Substitutions in a minibinder against a Thalassotalea STAS/SEC14 domain-containing protein

The target was a STAS/SEC14 domain-containing protein from Thalassotalea, or possibly one domain of it.

Target sequence: MLYRLSFGYIKKLSENTAEVIVNNNVTFTLEMVEEYETFLQQHYSNKLGILVNKINRYTYTPEAQLCIGSLSNIAAFAIVHYHPFDAKQTNILAHARSVDKLNMKTFDGYQLGRECALNWLKLELQNCHS

Starting binder sequence: MTNAERRRRRGPAEFDALAGASYSLFARVQAKAEAEAEKYSSEGRQREAMHRTREAARPQMREIRRQLNER

Co-folded model of the target and the binder:
């Protein structure tokens, strides 16, 4: 099921997995973080794996970087890259959140990255602490 | 000095001070989230504590963003 939000869309892949796509040229704001969190809380009640599919180029405000992915039921983030810009943005986020030890892994979209990402999320959801 | 000239001359300095204050706030929020999380041993409880700490700081972060955008 596909759901449109202000920043792009979220595809419900399963009861435990969501795919997030942000529109091109969006600056992801704190308000968009809150919209994203409200959506996840309304549609998911268990541990959750997030597939961030970076088919478009977008950035974050510093406050959004600080807050994205803070929901306690998010067990893992799989980030699929299609452009060097995506890797740069992921590295910026990782540095800003380095002390958080986010369970985050990156995948090359051109090397079956989306499928590898989905498989990794399944494993992480099976292994996560309750 | 006119009010317009005063505002223009102070605008860049006020922006620099506000940018500095925003970095200080973000650093303090991150440090507090870390400290709150360390009170718990469970990864789930740690993530909950970080989320609560950051959520509580959102009004301040939103206000600074608003001020930076108005400049």
């Amino acid at each position: 099921m596909l759901y449109r939000l202000s920043f792009g869309y979220i595809k419900k892949l399963s009861e435990n997995t969501a795919e997030v796509i942000v529109n091109n040229n969006v600056t992801f704001t704190l308000e968009m973080v809150e919209e994203y969190e409200t959506f996840l809380q309304q549609h998911y009640s268990n541990k959750l794996g997030i597939l961030v599919n970076k088919i478009n180029r977008y950035t974050y405000t510093p406050e959004a970087q600080l807050c994205i992915g803070s929901l306690s039921n998010i067990a893992a983030f799989a980030i699929v890259h299609y452009h060097p810009f995506d890797a740069k943005q992921t590295n910026i986020l990782a540095h800003a959140r380095s002390v958080d030890k986010l369970n985050m892994k990156t995948f090359d979209g051109y090397q079956l990255g989306r499928e590898c990402a989905l498989n990794w999320l399944k494993l992480e959801l099976q292994n996560c602490h309750s | 000095m006119t009010n317009a000239e005063r505002r223009r001359r102070r605008g860049p300095a006020e922006f620099d001070a506000l940018a500095g204050a925003s970095y200080s706030l973000f650093a303090r929020v991150q440090a507090k989230a870390e400290a709150e999380a360390e009170k718990y041993s469970s990864e789930g409880r740690q993530r909950e504590a970080m989320h609560r700490t950051r959520e509580a700081a959102r009004p301040q972060m939103r206000e600074i963003r608003r001020q930076l955008n108005e400049r």

All structures and binding outcomes described here were computed, and none was measured.

Trial 1 made M61->F in the binder's third helix, where methionine lay against target E63. As a result, predicted affinity was lost, and the starting design remained the parent. Phenylalanine kept E63 and reached target C67, but binder F26 and V29 lost their contacts with target P62 and L66, respectively. The rigid ring may have shifted how the neighbouring helix sat in this parent.

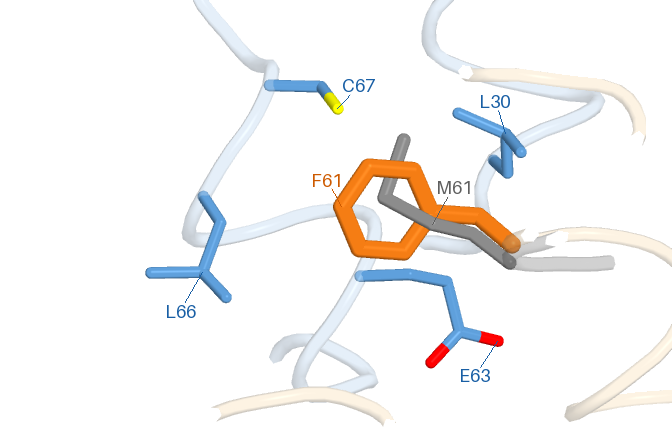
Binder M61->F, with the old side chain in gray, the new one in orange, and target L30, E63, L66 and C67 in blue. Throughout, dashed lines are the polar contacts of just the one model drawn; only those that persist from model to model count as bonds in the text.

Trial 2 made E43->K at a third-helix position with no consistent target contact. In the predictions, it appeared to boost binding, and the variant became the parent. Lysine found no steady partner either, but binder R47 gained hydrogen bonds to the backbone of target L71 and I74, and binder M61 met target L66. The benefit was probably indirect, perhaps because a more positive binder suited this largely acidic site.

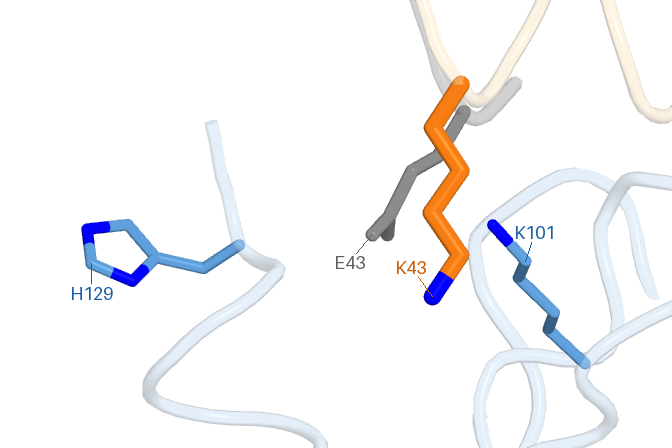
Binder E43->K, shown with target K101 and H129.

Trial 3 made R54->K in the third helix. The arginine had formed a hydrogen bond to the backbone of target L66 and a salt bridge with D100, close to the target's positively charged R97. Predicted binding after the substitution was improved, and K54 was carried forward. Lysine preserved this arrangement and also rested against L66. Binder Q30 exchanged its hydrogen bond to the target A96 backbone for one to D100, while binder F26 and M61 lost L66. The smaller charged group may have fitted more easily beside R97.

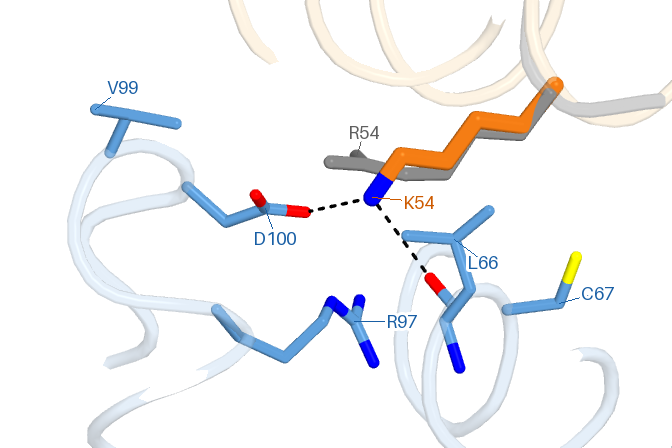
Binder R54->K among target L66, C67, R97, V99 and D100.

Trial 4 combined R47->S and E48->V in the third helix. Both original residues touched target S72, and the arginine hydrogen-bonded to the loop backbone at target G69, L71 and I74. The pair caused a large loss of predicted affinity and was dropped. The variant could not be placed reliably on the target. Serine is probably too short to replace arginine's bonds, and valine is a poor helix former, but neither substitution was tested alone.

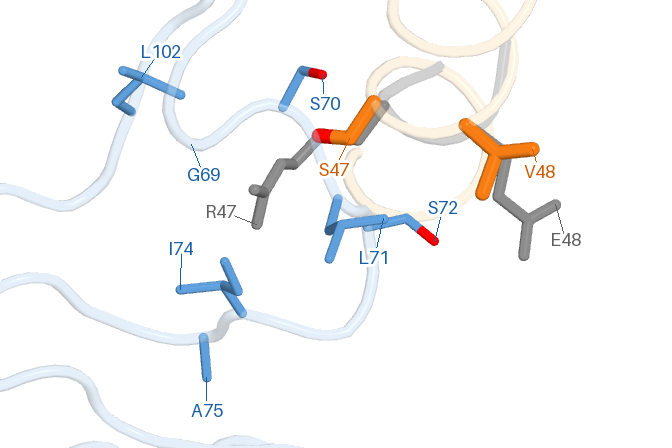
Binder R47->S and E48->V, laid onto the parent's pose, with target G69, S70, L71, S72 and I74.

Trial 5 made E48->D, shortening the acidic side chain that rested on target S72. The substitution appeared neutral for modelled binding, and the parent stayed. Aspartate formed a hydrogen bond to S72, which may have been worth little more than the bonds both groups could otherwise make with water.

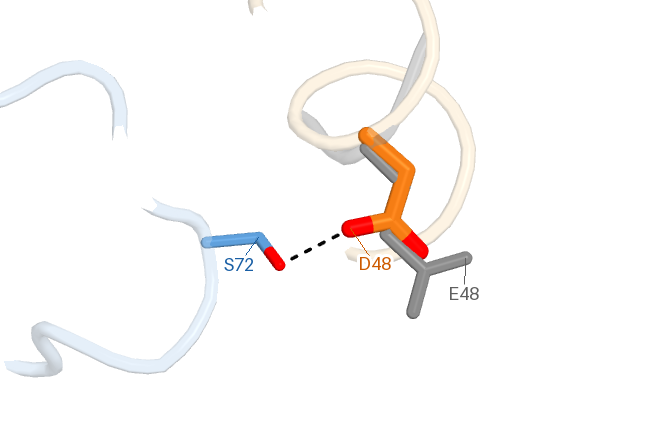
Binder E48->D beside target S72.

Trial 6 paired E48->I with M61->H, replacing residues that touched target S72 and E63, respectively. Predicted binding afterwards was sharply reduced, and neither was kept. No dependable pose emerged. Histidine may have been too polar for position 61, or isoleucine, branched near the backbone like valine, may have unsettled the helix at 48.

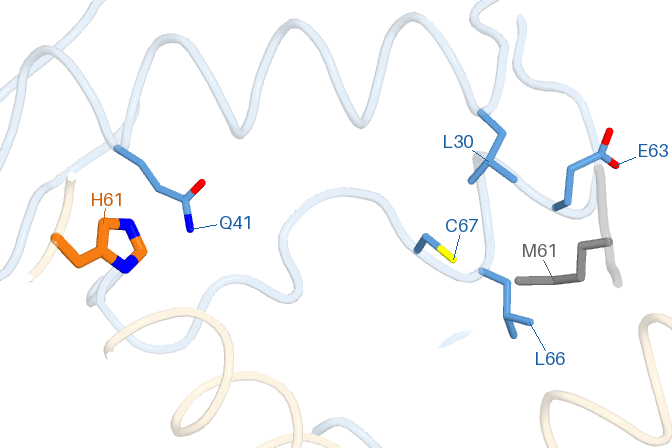
Binder M61->H, laid onto the parent's pose, with target L30, Q41, E63, L66 and C67.

Trial 7 made F26->V in the second helix and R58->Y in the third. F26 had contacted target P62 and E63, while R58 lay against target L30 and E34 and formed salt bridges with target E34 and E37. Predicted affinity was neither gained nor lost, so the parent stood. Valine touched target E63 and L66. Tyrosine covered target L30, E34, E37 and C67 and hydrogen-bonded to E37, and binder H51 moved its hydrogen bond from target S70 to E37. The new packing and bonds may have offset the missing salt bridges.

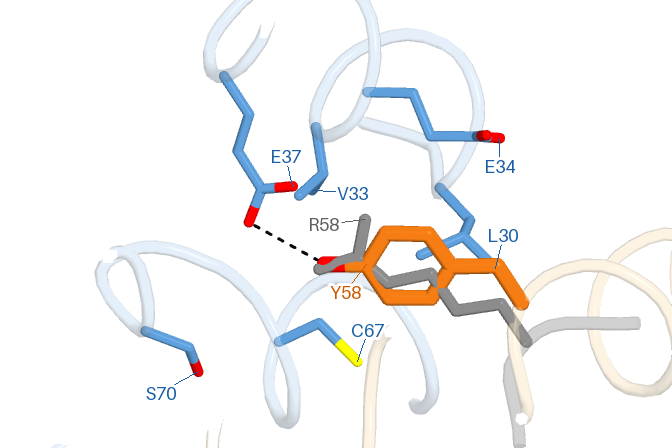
Binder R58->Y with target L30, V33, E34, E37, C67 and S70.

Trial 8 made M61->K at the methionine lying against target E63. By the computation, this appeared to compromise binding severely, and it was discarded. Although a lysine near a glutamate might suggest a salt bridge, the complex had no trustworthy pose. Position 61 also lay near target L30, L66 and C67, so the likely cost was placing a charge in mostly nonpolar surroundings.

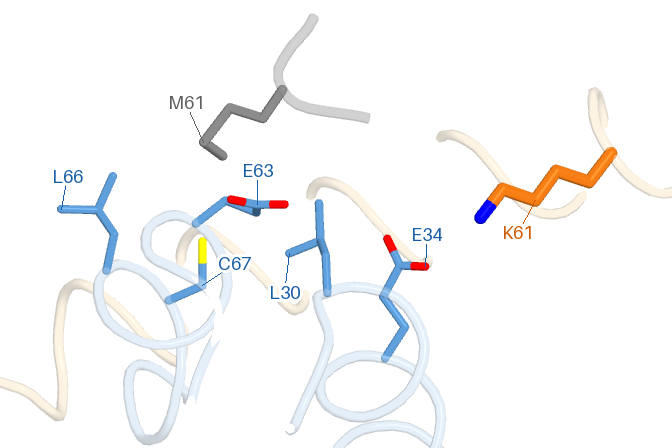
Binder M61->K, laid onto the parent's pose, with target L30, E34, E63, L66 and C67.

Trial 9 made E48->A, removing most of the side chain that met target S72. Expected binding after the substitution was essentially unchanged, and the parent was retained. Alanine only grazed S72. Together with the aspartate result, this suggested that the glutamate's contact contributed little.

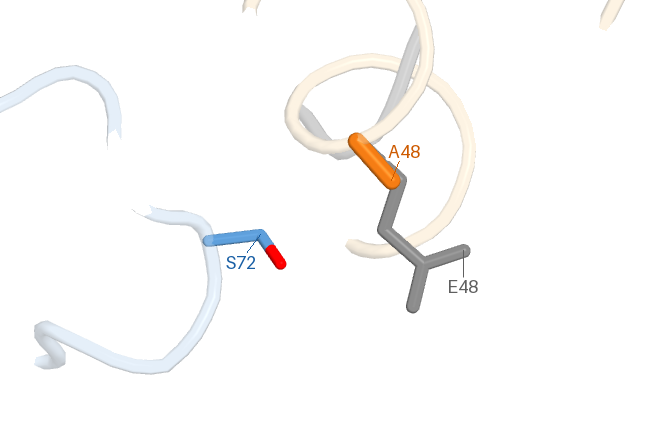
Binder E48->A beside target S72.

Trial 10 made F26->N, putting a small polar residue in place of the ring on target P62 and E63. This brought neither gain nor loss in predicted affinity and was not adopted. Asparagine gave up both contacts and touched target L66 instead, so an aromatic ring seemed unnecessary here.

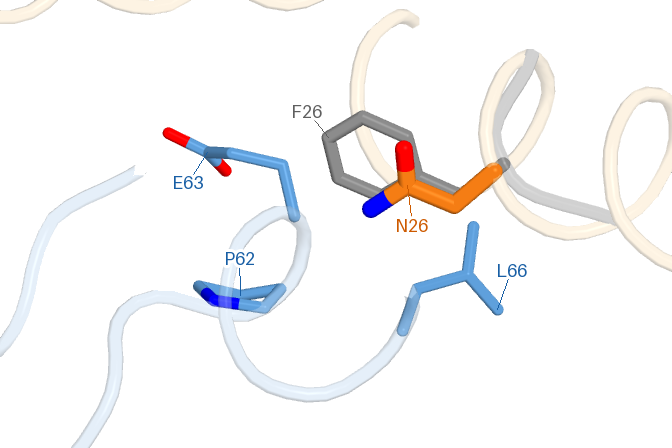
Binder F26->N with target P62, E63 and L66.

Trial 11 combined F26->I with the reversal K54->R. F26 had touched target P62 and E63, and K54 had engaged target L66 and D100. The pair appeared neutral for predicted binding, leaving the parent in place. Isoleucine added target L66, arginine added target C67, and binder Q30 switched its hydrogen bond from target D100 back to the A96 backbone. Given lysine's earlier advantage, a gain at 26 may have cancelled a loss at 54, though the effects were not separated.

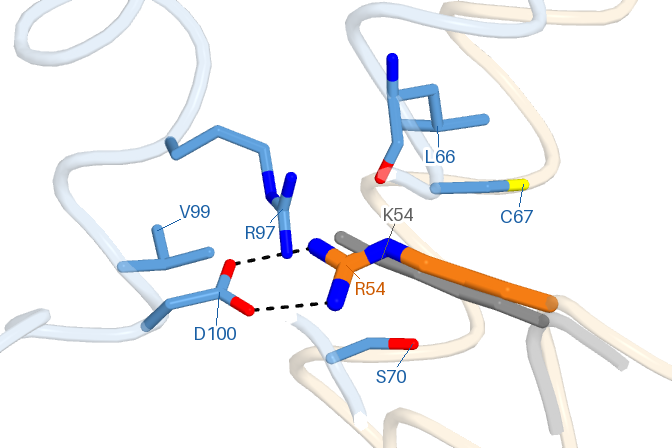
Binder K54->R with target L66, C67, S70, R97, V99 and D100.

Trial 12 made S22->M and F26->V, a turn apart in the second helix. Serine had no lasting target contact, and phenylalanine lay on target P62 and E63. Modelled binding after these substitutions was improved, and both entered the parent. Methionine reached E63, while valine contacted P62, E63 and L66. Binder Q30 regained its bond to the target A96 backbone, and binder M61 and R65 picked up target L66 and T61, respectively. A longer residue at 22 and a smaller one at 26 may have let the helices settle closer to the target, but neither could be credited alone.

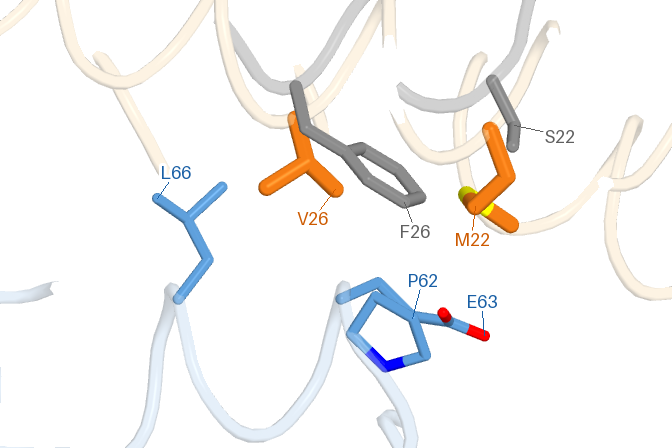
Binder S22->M and F26->V with target P62, E63 and L66.

Trial 13 made R10->L in the first helix and E55->V in the third, where neither original residue consistently touched the target. As a result of the pair, predicted affinity was gained, and the variant became the parent. The new residues made no steady target contacts either, so the contacts did not explain the gain.

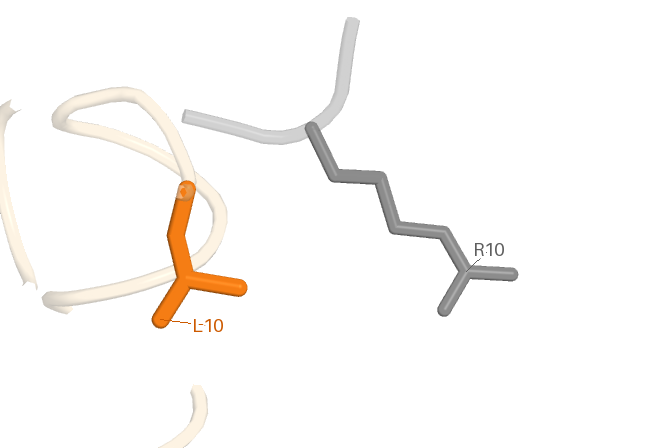
Binder R10->L, with the old binder laid onto the new pose and no target residue near enough to draw.

Trial 14 made R62->W and R65->W toward the end of the third helix. R62 had formed salt bridges with target E31 and E34, while R65 paired with target E63 and touched T61. In the models, the substitutions appeared to compromise binding greatly, and they were set aside. W62 lay against target L30 and E34 and W65 against target T29, while binder Q30 lost its hold on target A96 and V99. The bulky neutral rings probably could not make up for the lost charge pairing along this acidic edge.

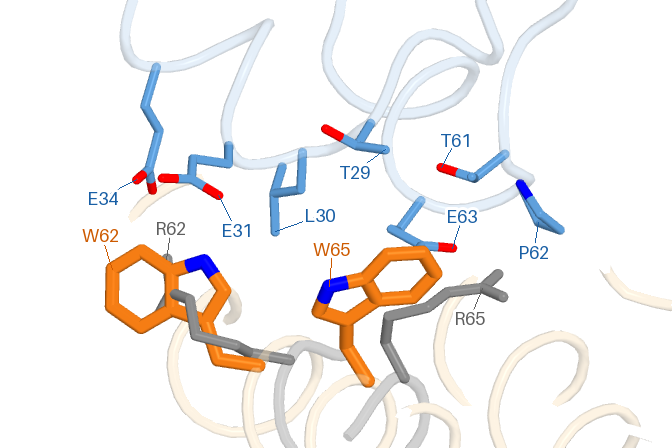
Binder R62->W and R65->W with target T29, L30, E31, E34, T61 and E63.

Trial 15 made A13->E at a second-helix position without a regular target contact. Predicted binding afterwards was about the same, and the parent kept its alanine. Glutamate also stayed clear of the target, presumably too far away for its charge to matter.

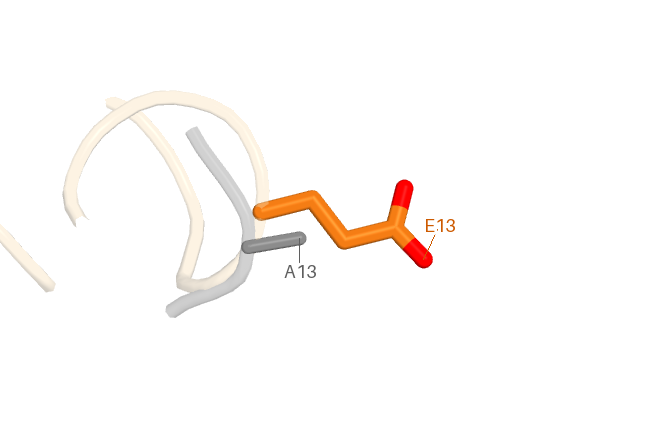
Binder A13->E, with no target residue near enough to draw.

Trial 16 combined E48->A with R65->Q. In this parent E48 only brushed target S72, whereas R65 touched target T61 and formed a salt bridge with E63. Predicted affinity fell as a result, and the pair was not kept. Alanine still brushed S72, and glutamine made only glancing contact with target T29, L30, E31 and E63. Because E48->A alone had been neutral in an earlier parent, the loss of R65's contacts was the likelier cause.

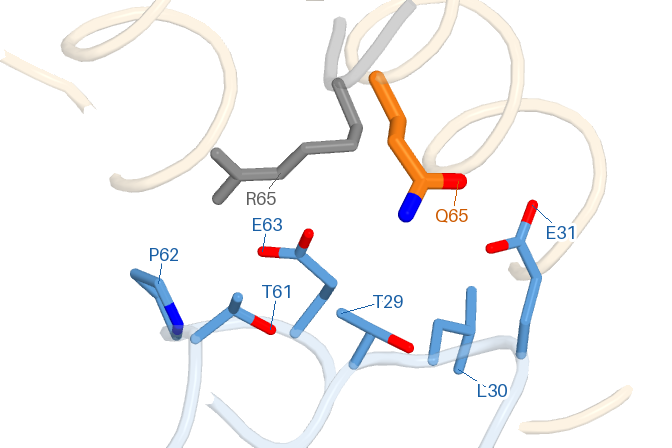
Binder R65->Q with target T29, L30, E31, T61, P62 and E63.

Trial 17 made M50->F and M61->F in the third helix. M50 had rested on target V99 and D100, and M61 on target E63 and L66. Together they appeared neutral for computed binding, and the parent stayed. Both rings preserved those contacts and F61 added target L30, while binder V26 lost target E63. Since M61->F alone had been unfavorable in trial 1, either this parent accommodated it better or F50 compensated.

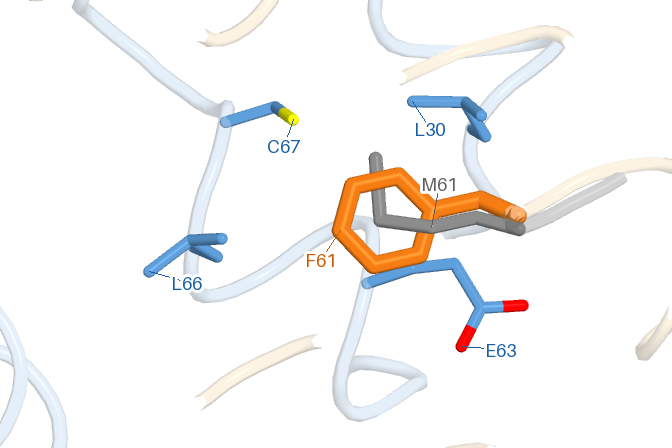
Binder M61->F with target L30, E63, L66 and C67.

Trial 18 made E34->M in the binder's second helix and M50->Y in its third. Both original residues touched target V99, and M50 also met D100. Predicted binding after the pair was reduced, and the parent was retained. M34 kept V99, but Y50 touched only D100. Lost nonpolar packing between position 50 and V99, which phenylalanine had preserved, may have been responsible, although E34->M could also have contributed.

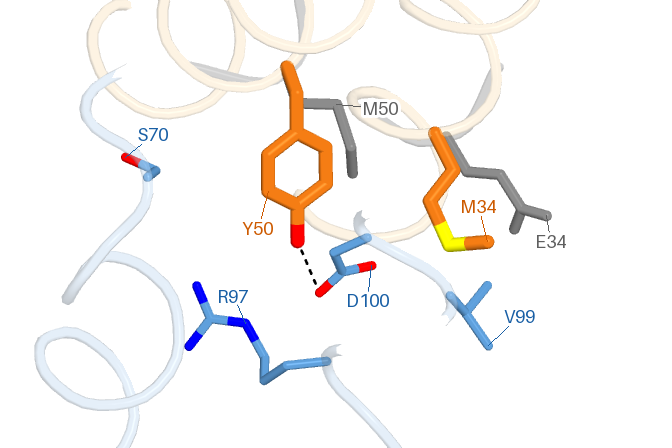
Binder E34->M and M50->Y with target S70, R97, V99 and D100.

The best design overall was the variant from trial 13, which carried R10->L, S22->M, F26->V, E43->K, R54->K and E55->V. It was predicted to bind far better than the starting design, and its interface was modelled with confidence.

Final binder sequence: MTNAERRRRLGPAEFDALAGAMYSLVARVQAKAEAEAEKYSSKGRQREAMHRTKVAARPQMREIRRQLNER

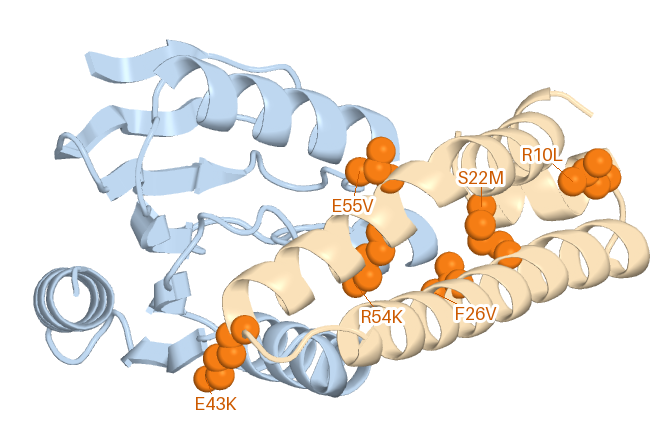
The whole final complex, with the target in pale blue, the binder in pale orange and the side chains that differ from the start as orange spheres.

The predictions favored a binder that packed around target L66 and V99 and met the surrounding acidic residues with positive charges. The binder's third helix carried most of this interface. R47 and H51 hydrogen-bonded to the target loop between S70 and I74, and position 54, where lysine beat arginine in the direct comparison, linked the target L66 backbone and D100. Binder R58, R62 and R65 paired with the cluster of target E31, E34, E37 and E63, although tyrosine was tolerated at 58 alongside F26->V. Positions 50 and 61 suited nonpolar side chains, with methionine the safest choice.

On the second helix, the predictions favored methionine at 22 together with a compact valine at 26 against target P62, E63 and L66, with binder V29 also on L66 and Q30 bonding to target A96 and D100. Away from direct contact, they favored lysine at 43 and the pair L10 and V55, while position 48 accepted aspartate or alanine. They argued against lysine at 61, tryptophans at 62 and 65 together, the pair M34 and Y50, and probably glutamine at 65. Serine at 47, histidine at 61 and valine or isoleucine at 48 also looked best avoided, though each was seen only in a double substitution.